# An antibody Fv against a DUF4375 domain protein

A phenylalanine projects from a helix of the target, a DUF4375 domain-containing protein from Rhodobacterales, and the VH loops of the starting antibody gather around its ring.

Target sequence: MDYPAICREAFALVDDIGNGAFNNEFSERGTLATTVEVAMPVLAIFRQLNPDDPNSITDAQSRLFKIASAEQGVFSRYPALAAFALGESIVVQ

Starting Fv: VH: QVQLVQSGAEVKKPGSSVKVSCKASGYTLSNSIISWVRQAPGQGLEWIGGIAIKYAVANYNAKFQGRVTITVDKSTTTAYMELSSLRSEDTAVYFCARITMSGFGFGGEVWGQGTTVTVSS VL: DIQMTQSPSSLSASVGDRVTITCKASQSVRSYLAWYQQKPGKAPKFLIYAADKRASGVPDRFSGSGSGTDFTLTISSLQPEDFATYFCQQLYRAPYTFGQGTKLEIK

Predicted structure:
């Protein structure tokens, strides 16, 4: 897995939620809840992630999976991020 | 061939708890999600929650949160669903189903035979 | 929660008929929809995933279509073994809700 691509997709997901890309799939209250329940936690995970520490990687994957398992449709739009959440290994360049 | 074998039928009193098991056989389930679904008599299907075996991470339908716990024992490849504070409306057949973690958006590929839970005074 | 509404609730048809069952979501689920067949006293059987893809071993007479909010299961030539209740399930966002079911009876 390409670590920069995973990071780009994580930030793209955060930006897309904030820009209303999923508004047709969420109500306005749903968009706010999605920001709090999905975008903010995803952002926090990646800000804390240390790609040189296997324990940090596993922790991030487990935390992402908990979010993604509740938002399968959203995460399916970000294939590198989804694969990372599913436990695929990463390559740090 | 993957099979899911569930524990036997249970008769419970209101206020008690039930723990249903779902044992996977056939091969490794490390990359699977086990979902739990119930069906009240003459009714439709209701998703309760699921667990990723690899991470032992569960997700729940908010309707059941606070009353349901889903766990996994990786060494025996067995998932468990425990429902507490039972009410008569919890009378249902409880199914487990396997989803492969090769991608999101798939339904339950393989189902257990179901476990009848009857809650009566 | 995303509500899934099936129609009709029940129908009767003859062997050889073309049958359509619909499922409507209260908001877009894109293509993240599955169809199941359930016979009395049995667990559901996986038929269709991703709205239009047949699961392994499912006969060609079963097909799914649709995206967004409106979905259809079609049985092109009804067989006696197709007597069952059919359920859709959205897999876009938890809770992963099911339609109420469509009972198909063979005349």
């Amino acid at each position: 897995m390409d670590y920069p691509a995973i990071c780009r997709e994580a930030f793209a997901l955060v930006d897309d939620i904030g820009n209303g890309a999923f508004n047709n799939e969420f109500s306005e209250r749903g968009t706010l809840a999605t920001t709090v329940e999905v975008a903010m936690p995803v952002l926090a995970i990646f800000r804390q992630l240390n790609p040189d520490d296997p324990n940090s990687i596993t922790d991030a994957q487990s935390r992402l999976f908990k979010i993604a398992s509740a938002e399968q449709g959203v995460f399916s739009r970000y294939p590198a991020l989804a694969a990372f959440a599913l436990g695929e290994s990463i390559v740090v360049q | 061939q993957v099979q899911l074998v569930q524990s036997g039928a249970e008769v419970k009193k209101p206020g008690s708890s039930v723990k249903v098991s779902c044992k996977a056989s056939g091969y490794t389930l490390s990359n699977s999600i086990i979902s739990w679904v119930r069906q009240a008599p003459g009714q439709g299907l209701e998703w309760i929650g699921g667990i990723a075996i690899k991470y032992a991470v569960a997700n729940y339908n908010a309707k059941f949160q606070g009353r349901v716990t889903i766990t996994v024992d990786k060494s025996t490849t067995t998932a468990y669903m425990e429902l507490s504070s039972l009410r008569s409306e919890d009378t249902a057949v409880y199914f487990c189903a396997r989803i492969t973690m090769s991608g999101f958006g798939f339904g339950g590929e393989v189902w257990g035979q179901g476990t009848t839970v009857t809650v009566s005074s | 929660d995303i509500q899934m509404t099936q129609s009709p609730s029940s129908l009767s048809a003859s062997v050889g008929d073309r049958v359509t069952i619909t499922c409507k979501a209260s908001q877009s689920v894109r293509s993240y929809l599955a169809w199941y067949q359930q016979k009395p006293g049995k667990a559901p059987k996986f038929l269709i995933y991703a709205a239009d893809k047949r699961a392994s071993g499912v006969p060609d007479r079963f097909s799914g279509s649709g995206s967004g909010t409106d979905f259809t299961l079609t049985i092109s030539s009804l067989q006696p073994e197709d007597f069952a209740t059919y359920f859709c399930q959205q897999l876009y966002r938890a809770p992963y809700t099911f339609g109420q079911g469509t009972k198909l009876e063979i005349k």

That residue is target Phe65, which forms a hydrophobic patch with target Leu86. Beside it, VL CDR3 hydrogen bonds to the target backbone between Ser69 and Gly73. Binder residues carry the label VH or VL, and numbering is sequential along each chain rather than by an antibody scheme.

All structures and binding outcomes here are computed predictions, not measurements. Each variant is compared with the parent, meaning the best design so far.

## The CDR3 loops

Mutating VH methionine 101 to leucine leaves the ranking about the same. The methionine, in CDR3, lies against target Phe65 and Leu86, while leucine keeps only Leu86. Its contact with the ring therefore seems dispensable. The parent is unchanged.

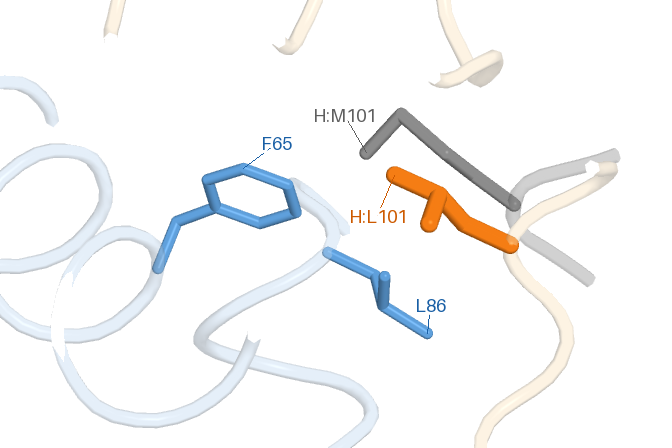
VH methionine 101 to leucine, with the old side chain in gray, the new one in orange and target Phe65 and Leu86 in blue. In every panel, a dashed line is a polar contact in that particular model; a bond that most other predictions lack is treated as absent in the text.

With VL tyrosine 96 changed to histidine, the variant ranks far worse. The tyrosine rests on target Ser69, Ala70 and Gln72, hydrogen bonding to Gln72 and the Ser69 backbone. The histidine variant has no reliable docked structure. The shorter side chain probably cannot reach the same partners, and tyrosine stays.

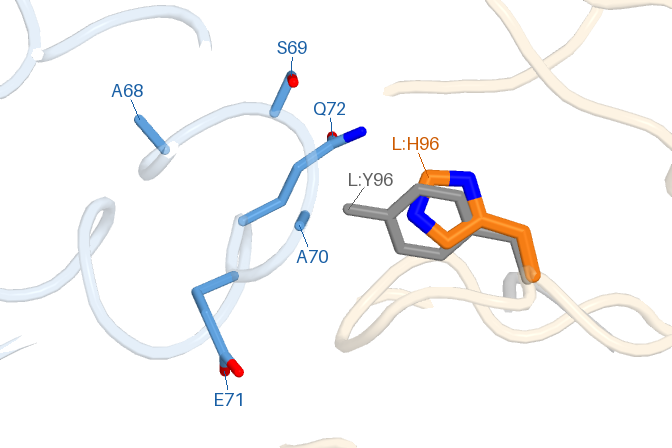
VL tyrosine 96 to histidine, laid onto the parent's pose beside target Ala68 through Gln72.

## The Phe65 patch and its polar neighbors

The next variant combines VH alanine 52 to leucine, VL tyrosine 32 to threonine and VL arginine 93 to lysine, for a large predicted gain. In CDR2, VH Leu52 reaches target Leu86 as well as the Phe65 that alanine touches. In CDR1, VL Thr32 gives up the tyrosine's hydrogen bond to target Ser76 and only grazes the surface. VL Lys93 leaves target Phe26 and forms a salt bridge with Glu37 in place of Glu71, which it still lies against.

Nearby, VH Ile33 gains target Leu86, and VH Tyr55 leaves Phe65 and trades its hydrogen bonds to the target backbone for one to Gln61. Fuller cover of the hydrophobic patch is a plausible reason for the gain, but no single mutation can take the credit. All three pass into the new parent.

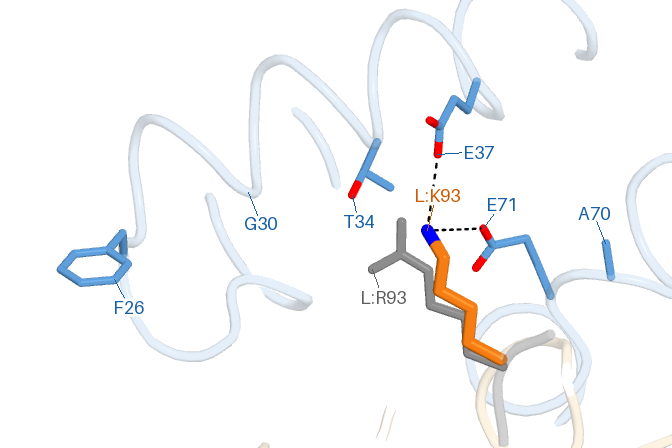
VL arginine 93 to lysine, with target residues including Phe26, Glu37 and Glu71.

Changing VH phenylalanine 104 to glycine is predicted to weaken binding. This CDR3 ring sits in a largely hydrophobic pocket lined by target Phe65, Ala68, Gln72, Phe75, Ala82, Ala85 and Leu86. Glycine only brushes target Ser76, and the backbone of VH Gly105 loses its hydrogen bond to Gln72. New contacts elsewhere, including a hydrogen bond from VH Asn31 to target Glu88, apparently do not make up for the missing ring. The parent stands.

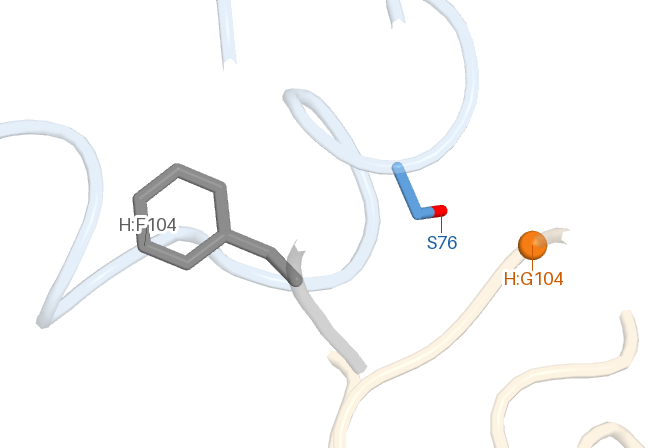
VH phenylalanine 104 to glycine near target Ser76, with the parent laid onto the variant's pose.

Together, VH valine 57 to leucine, VL threonine 32 to glutamine and VL tyrosine 96 to leucine give a large predicted loss. In the parent, VH Val57 leans on target Phe65 and Lys66, VL Thr32 makes little contact, and VL Tyr96 hydrogen bonds to the target backbone from Ser69 to Gln72. The variant cannot be placed with confidence and is dropped. Losing the tyrosine is a likely contributor, given the histidine result, though the other mutations may also matter.

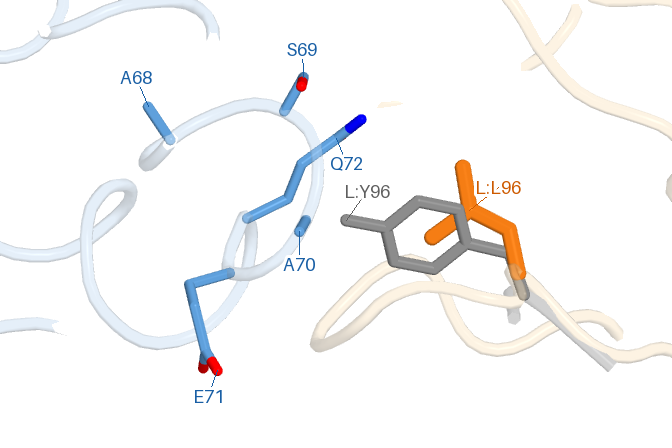
VL tyrosine 96 to leucine, laid onto the parent's pose beside target Ala68 through Gln72.

## The pocket and the backbone around Ala70

A variant carrying VH phenylalanine 104 to asparagine ranks far worse. No dependable complex emerges, so its new contacts are unknown. A small polar amide is presumably a poor match for the pocket between target Phe65 and Leu86, where it would shed water with few hydrogen bonds in return. That could explain why it fares worse than glycine.

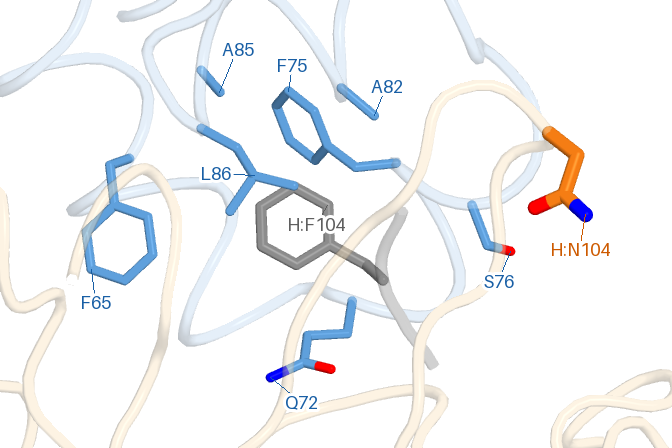
VH phenylalanine 104 to asparagine, laid onto the parent's pose among target residues including Phe65, Phe75 and Leu86.

Mutating VL alanine 94 to methionine is predicted to weaken binding greatly. This CDR3 alanine sits against target Ala70, and their backbones share a hydrogen bond. With methionine, the Fv finds no convincing position. Backbones this close may leave too little room for a long side chain, and the parent keeps alanine.

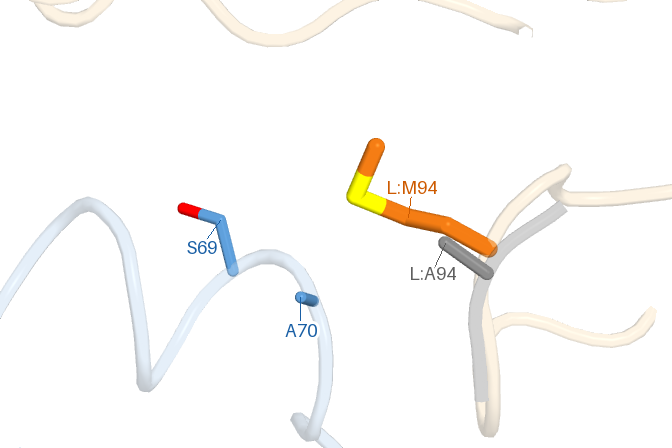
VL alanine 94 to methionine, with target Ser69 and Ala70.

Combining VH isoleucine 33 to arginine, VH serine 102 to threonine and VL tyrosine 96 to valine brings a large predicted loss. In the parent, VH Ile33 in CDR1 covers target Phe65 and Leu86, VH Ser102 has no lasting contact, and VL Tyr96 holds the backbone around target Ala70. The variant's placement is uncertain. A charge on the hydrophobic patch and the missing tyrosine are both plausible causes, but they cannot be separated. None of the mutations is kept.

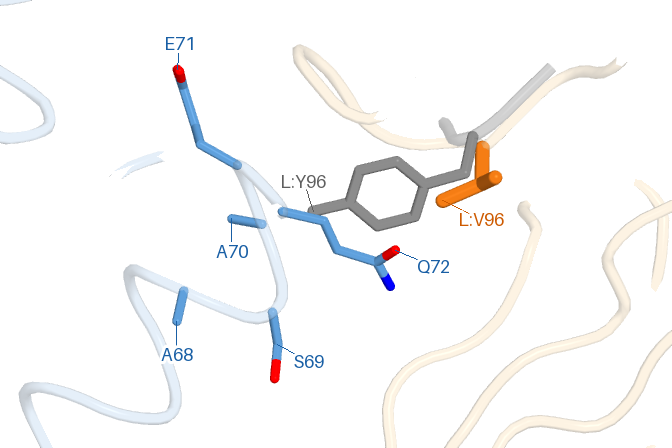
VL tyrosine 96 to valine, with target Ala68 through Gln72.

When VH phenylalanine 104 is changed to isoleucine, the design ranks worse. Of the pocket residues the ring touches, isoleucine retains only target Gln72 and Ala82, while VH Met101 picks up target Glu88. Hydrophobic character alone seems insufficient, since a short, branched side chain lacks the reach and flat face of the ring. Phenylalanine stays.

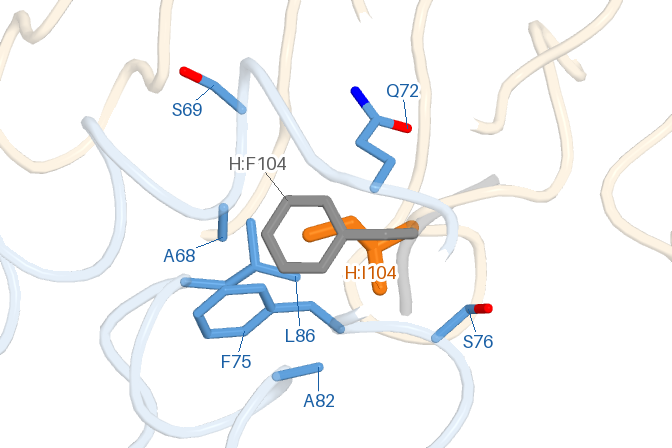
VH phenylalanine 104 to isoleucine, with target residues including Gln72, Phe75, Ala82 and Leu86.

## VH CDR1 and CDR2 along the helix

The combination of VH tyrosine 55 to asparagine, VH phenylalanine 104 to leucine and VL threonine 32 to phenylalanine is predicted to weaken binding. VH Asn55 only skims target Gln61 and Ser62, without the tyrosine's hydrogen bond to Gln61, and VH Leu104 makes no persistent contact with the pocket. VL Phe32 does settle on target Gly73 and Ser76, but VL Arg30, Leu91 and Tyr96 lose hydrogen bonds to the target backbone at Ala21, Gly73 and Ala70, respectively. The vacated pocket fits the earlier losses at VH position 104, although this variant does not isolate it. The parent is retained.

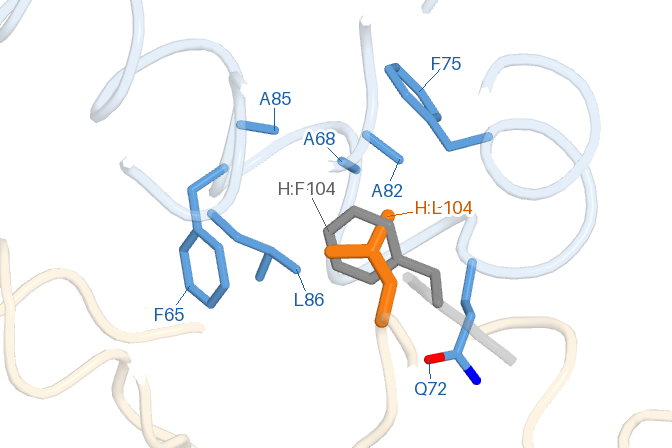
VH phenylalanine 104 to leucine, with target residues including Phe65, Gln72, Phe75 and Leu86.

With VH leucine 52 to threonine, VH tyrosine 55 to aspartate and VL leucine 91 to threonine, the variant ranks far worse. In the parent, VH Leu52 covers target Phe65 and Leu86, VH Tyr55 lies along the helix near target Gln61, and VL Leu91 bonds to target Gly73 backbone to backbone. No trustworthy pose is available for comparison. Smaller, more polar side chains may uncover the patch or alter the shape of VL CDR3, and the set is discarded.

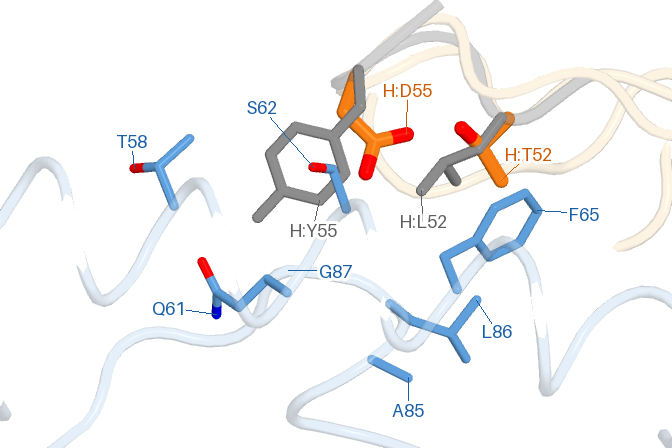
VH tyrosine 55 to aspartate and leucine 52 to threonine, laid onto the parent's pose near target residues including Gln61, Phe65 and Leu86.

Changing VH isoleucine 33 to valine is predicted to strengthen binding. Valine, one carbon smaller, keeps target Phe65 and lets go of Leu86. Elsewhere, VH Val57 gains target Ser62, VL Gln27 touches and hydrogen bonds to target Ser27, and VH Tyr55 loses target Gly87. The local contacts do not explain the gain, though the smaller side chain may let the whole Fv settle differently. This variant becomes the parent.

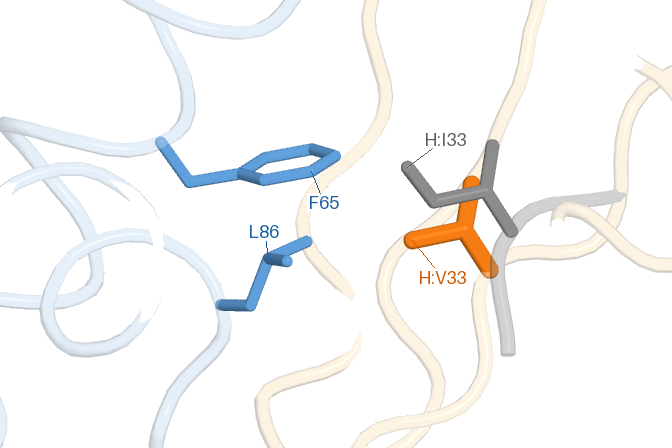
VH isoleucine 33 to valine, with target Phe65 and Leu86.

Mutating VH isoleucine 51 to tyrosine produces a large predicted loss. The isoleucine hardly reaches target Phe65, so direct contacts do not explain why the variant lacks a reliable pose. This side chain usually points into the VH domain, where a bulky ring could distort CDR2. Isoleucine is kept.

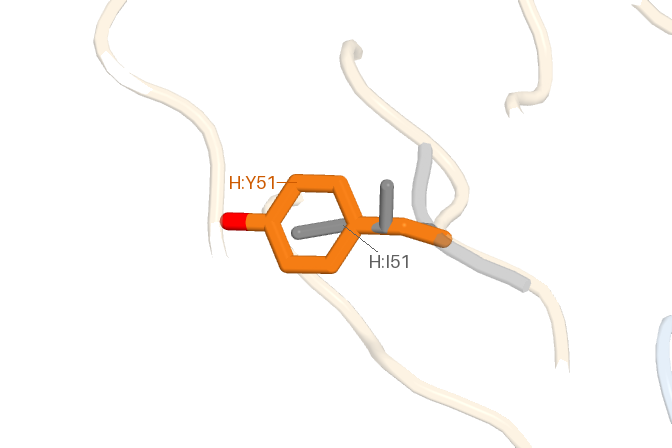
VH isoleucine 51 to tyrosine, laid onto the parent's pose, with no target residue close enough to be drawn.

## The VL loops around Glu71

A variant joining VH leucine 52 to tyrosine, VL serine 28 to glycine and VL tyrosine 96 to phenylalanine ranks far worse. The parent has VH Leu52 on the hydrophobic patch, the VL Ser28 backbone bonded to target Asn24, and VL Tyr96 bonded along target Ser69 to Gln72. The variant does not dock convincingly and is set aside. Phenylalanine lacks the hydrogen-bonding hydroxyl, tyrosine may crowd the patch, and glycine may loosen VL CDR1. The result fits a role for the hydroxyl without proving one.

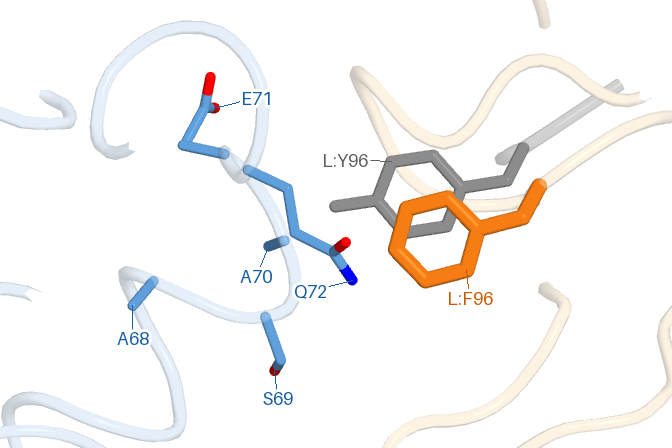
VL tyrosine 96 to phenylalanine, with target Ala68 through Gln72.

Switching VL lysine 93 to aspartate is predicted to weaken binding sharply. In this parent, lysine lies against target Glu71 and Arg29, despite sharing the arginine's charge. Aspartate would remove that repulsion, yet it yields no credible complex. A likely reading is that nearby target Glu71 and Glu37 matter more, accepting arginine or lysine while repelling a carboxylate. Lysine stays.

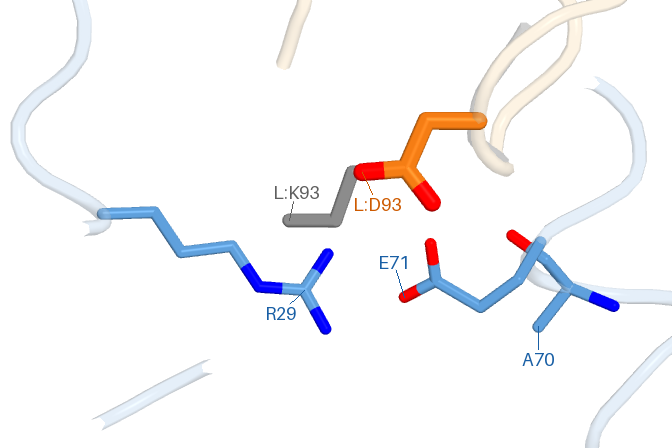
VL lysine 93 to aspartate, laid onto the parent's pose with target Arg29, Ala70 and Glu71.

## The pocket and the helix near Gln61

The mutation of VH phenylalanine 104 to arginine gives a predicted loss. Arginine holds none of the ring's pocket contacts, and VH Gly105 loses its hydrogen bond to target Gln72. VH Met101 moves onto target Leu86 and VH Phe106 onto target Gln72 and Ser76, which may partly compensate. Arginine has the length, but its charge probably keeps it out of the pocket. The parent is unchanged.

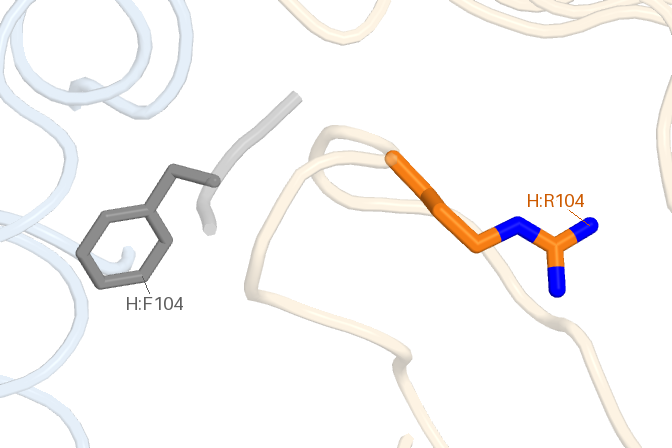
VH phenylalanine 104 to arginine, with the parent laid onto the variant's pose and no target residue close enough to be drawn.

Changing VH tyrosine 55 to leucine makes little difference to the ranking. Leucine still touches target Gln61 but loses the hydrogen bond to it and the contact with Thr58. Meanwhile VH Phe104 gains target Phe75, VL Lys93 exchanges its repulsion with target Arg29 for a salt bridge to Glu71, and VL Gln27 leaves target Ser27. Either the tyrosine's hydrogen bond contributes little or these shifts offset it. The parent keeps tyrosine.

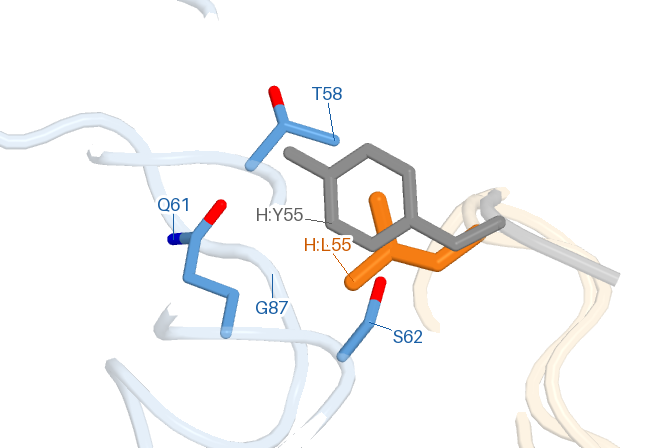
VH tyrosine 55 to leucine, with target Thr58, Gln61, Ser62 and Gly87.

## The whole interface

The best design carries VH isoleucine 33 to valine, VH alanine 52 to leucine, VL tyrosine 32 to threonine and VL arginine 93 to lysine. It ranks far better than the starting Fv, and its interface is predicted with confidence.

Final Fv: VH: QVQLVQSGAEVKKPGSSVKVSCKASGYTLSNSVISWVRQAPGQGLEWIGGILIKYAVANYNAKFQGRVTITVDKSTTTAYMELSSLRSEDTAVYFCARITMSGFGFGGEVWGQGTTVTVSS VL: DIQMTQSPSSLSASVGDRVTITCKASQSVRSTLAWYQQKPGKAPKFLIYAADKRASGVPDRFSGSGSGTDFTLTISSLQPEDFATYFCQQLYKAPYTFGQGTKLEIK

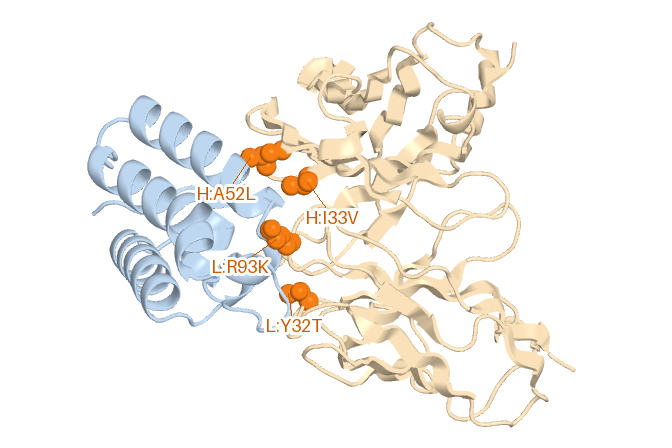
The final complex, with the target in pale blue, the binder in pale orange and the side chains that differ from the start as orange spheres.

The predictions favor a binder built on two aromatic anchors. VH Phe104 fills the pocket beside target Phe65 and Leu86, and the small, aliphatic, polar and charged replacements tried all rank worse. VL Tyr96 hydrogen bonds to the target backbone from Ser69 to Gln72. Every variant lacking it ranks far worse, though only histidine is tested alone.

Around target Phe65, the favored side chains are aliphatic and moderate in size: valine at VH 33 and leucine at VH 52, the latter supported only in combination. Near target Ala70 and Glu71, the predictions prefer a small residue at VL 94 and a positive one at VL 93. VH 55 and VH 101 both accept leucine with little change. The modelled losses advise against replacing either anchor, adding bulk at VL 94 or VH 51, or placing an acidic side chain at VL 93.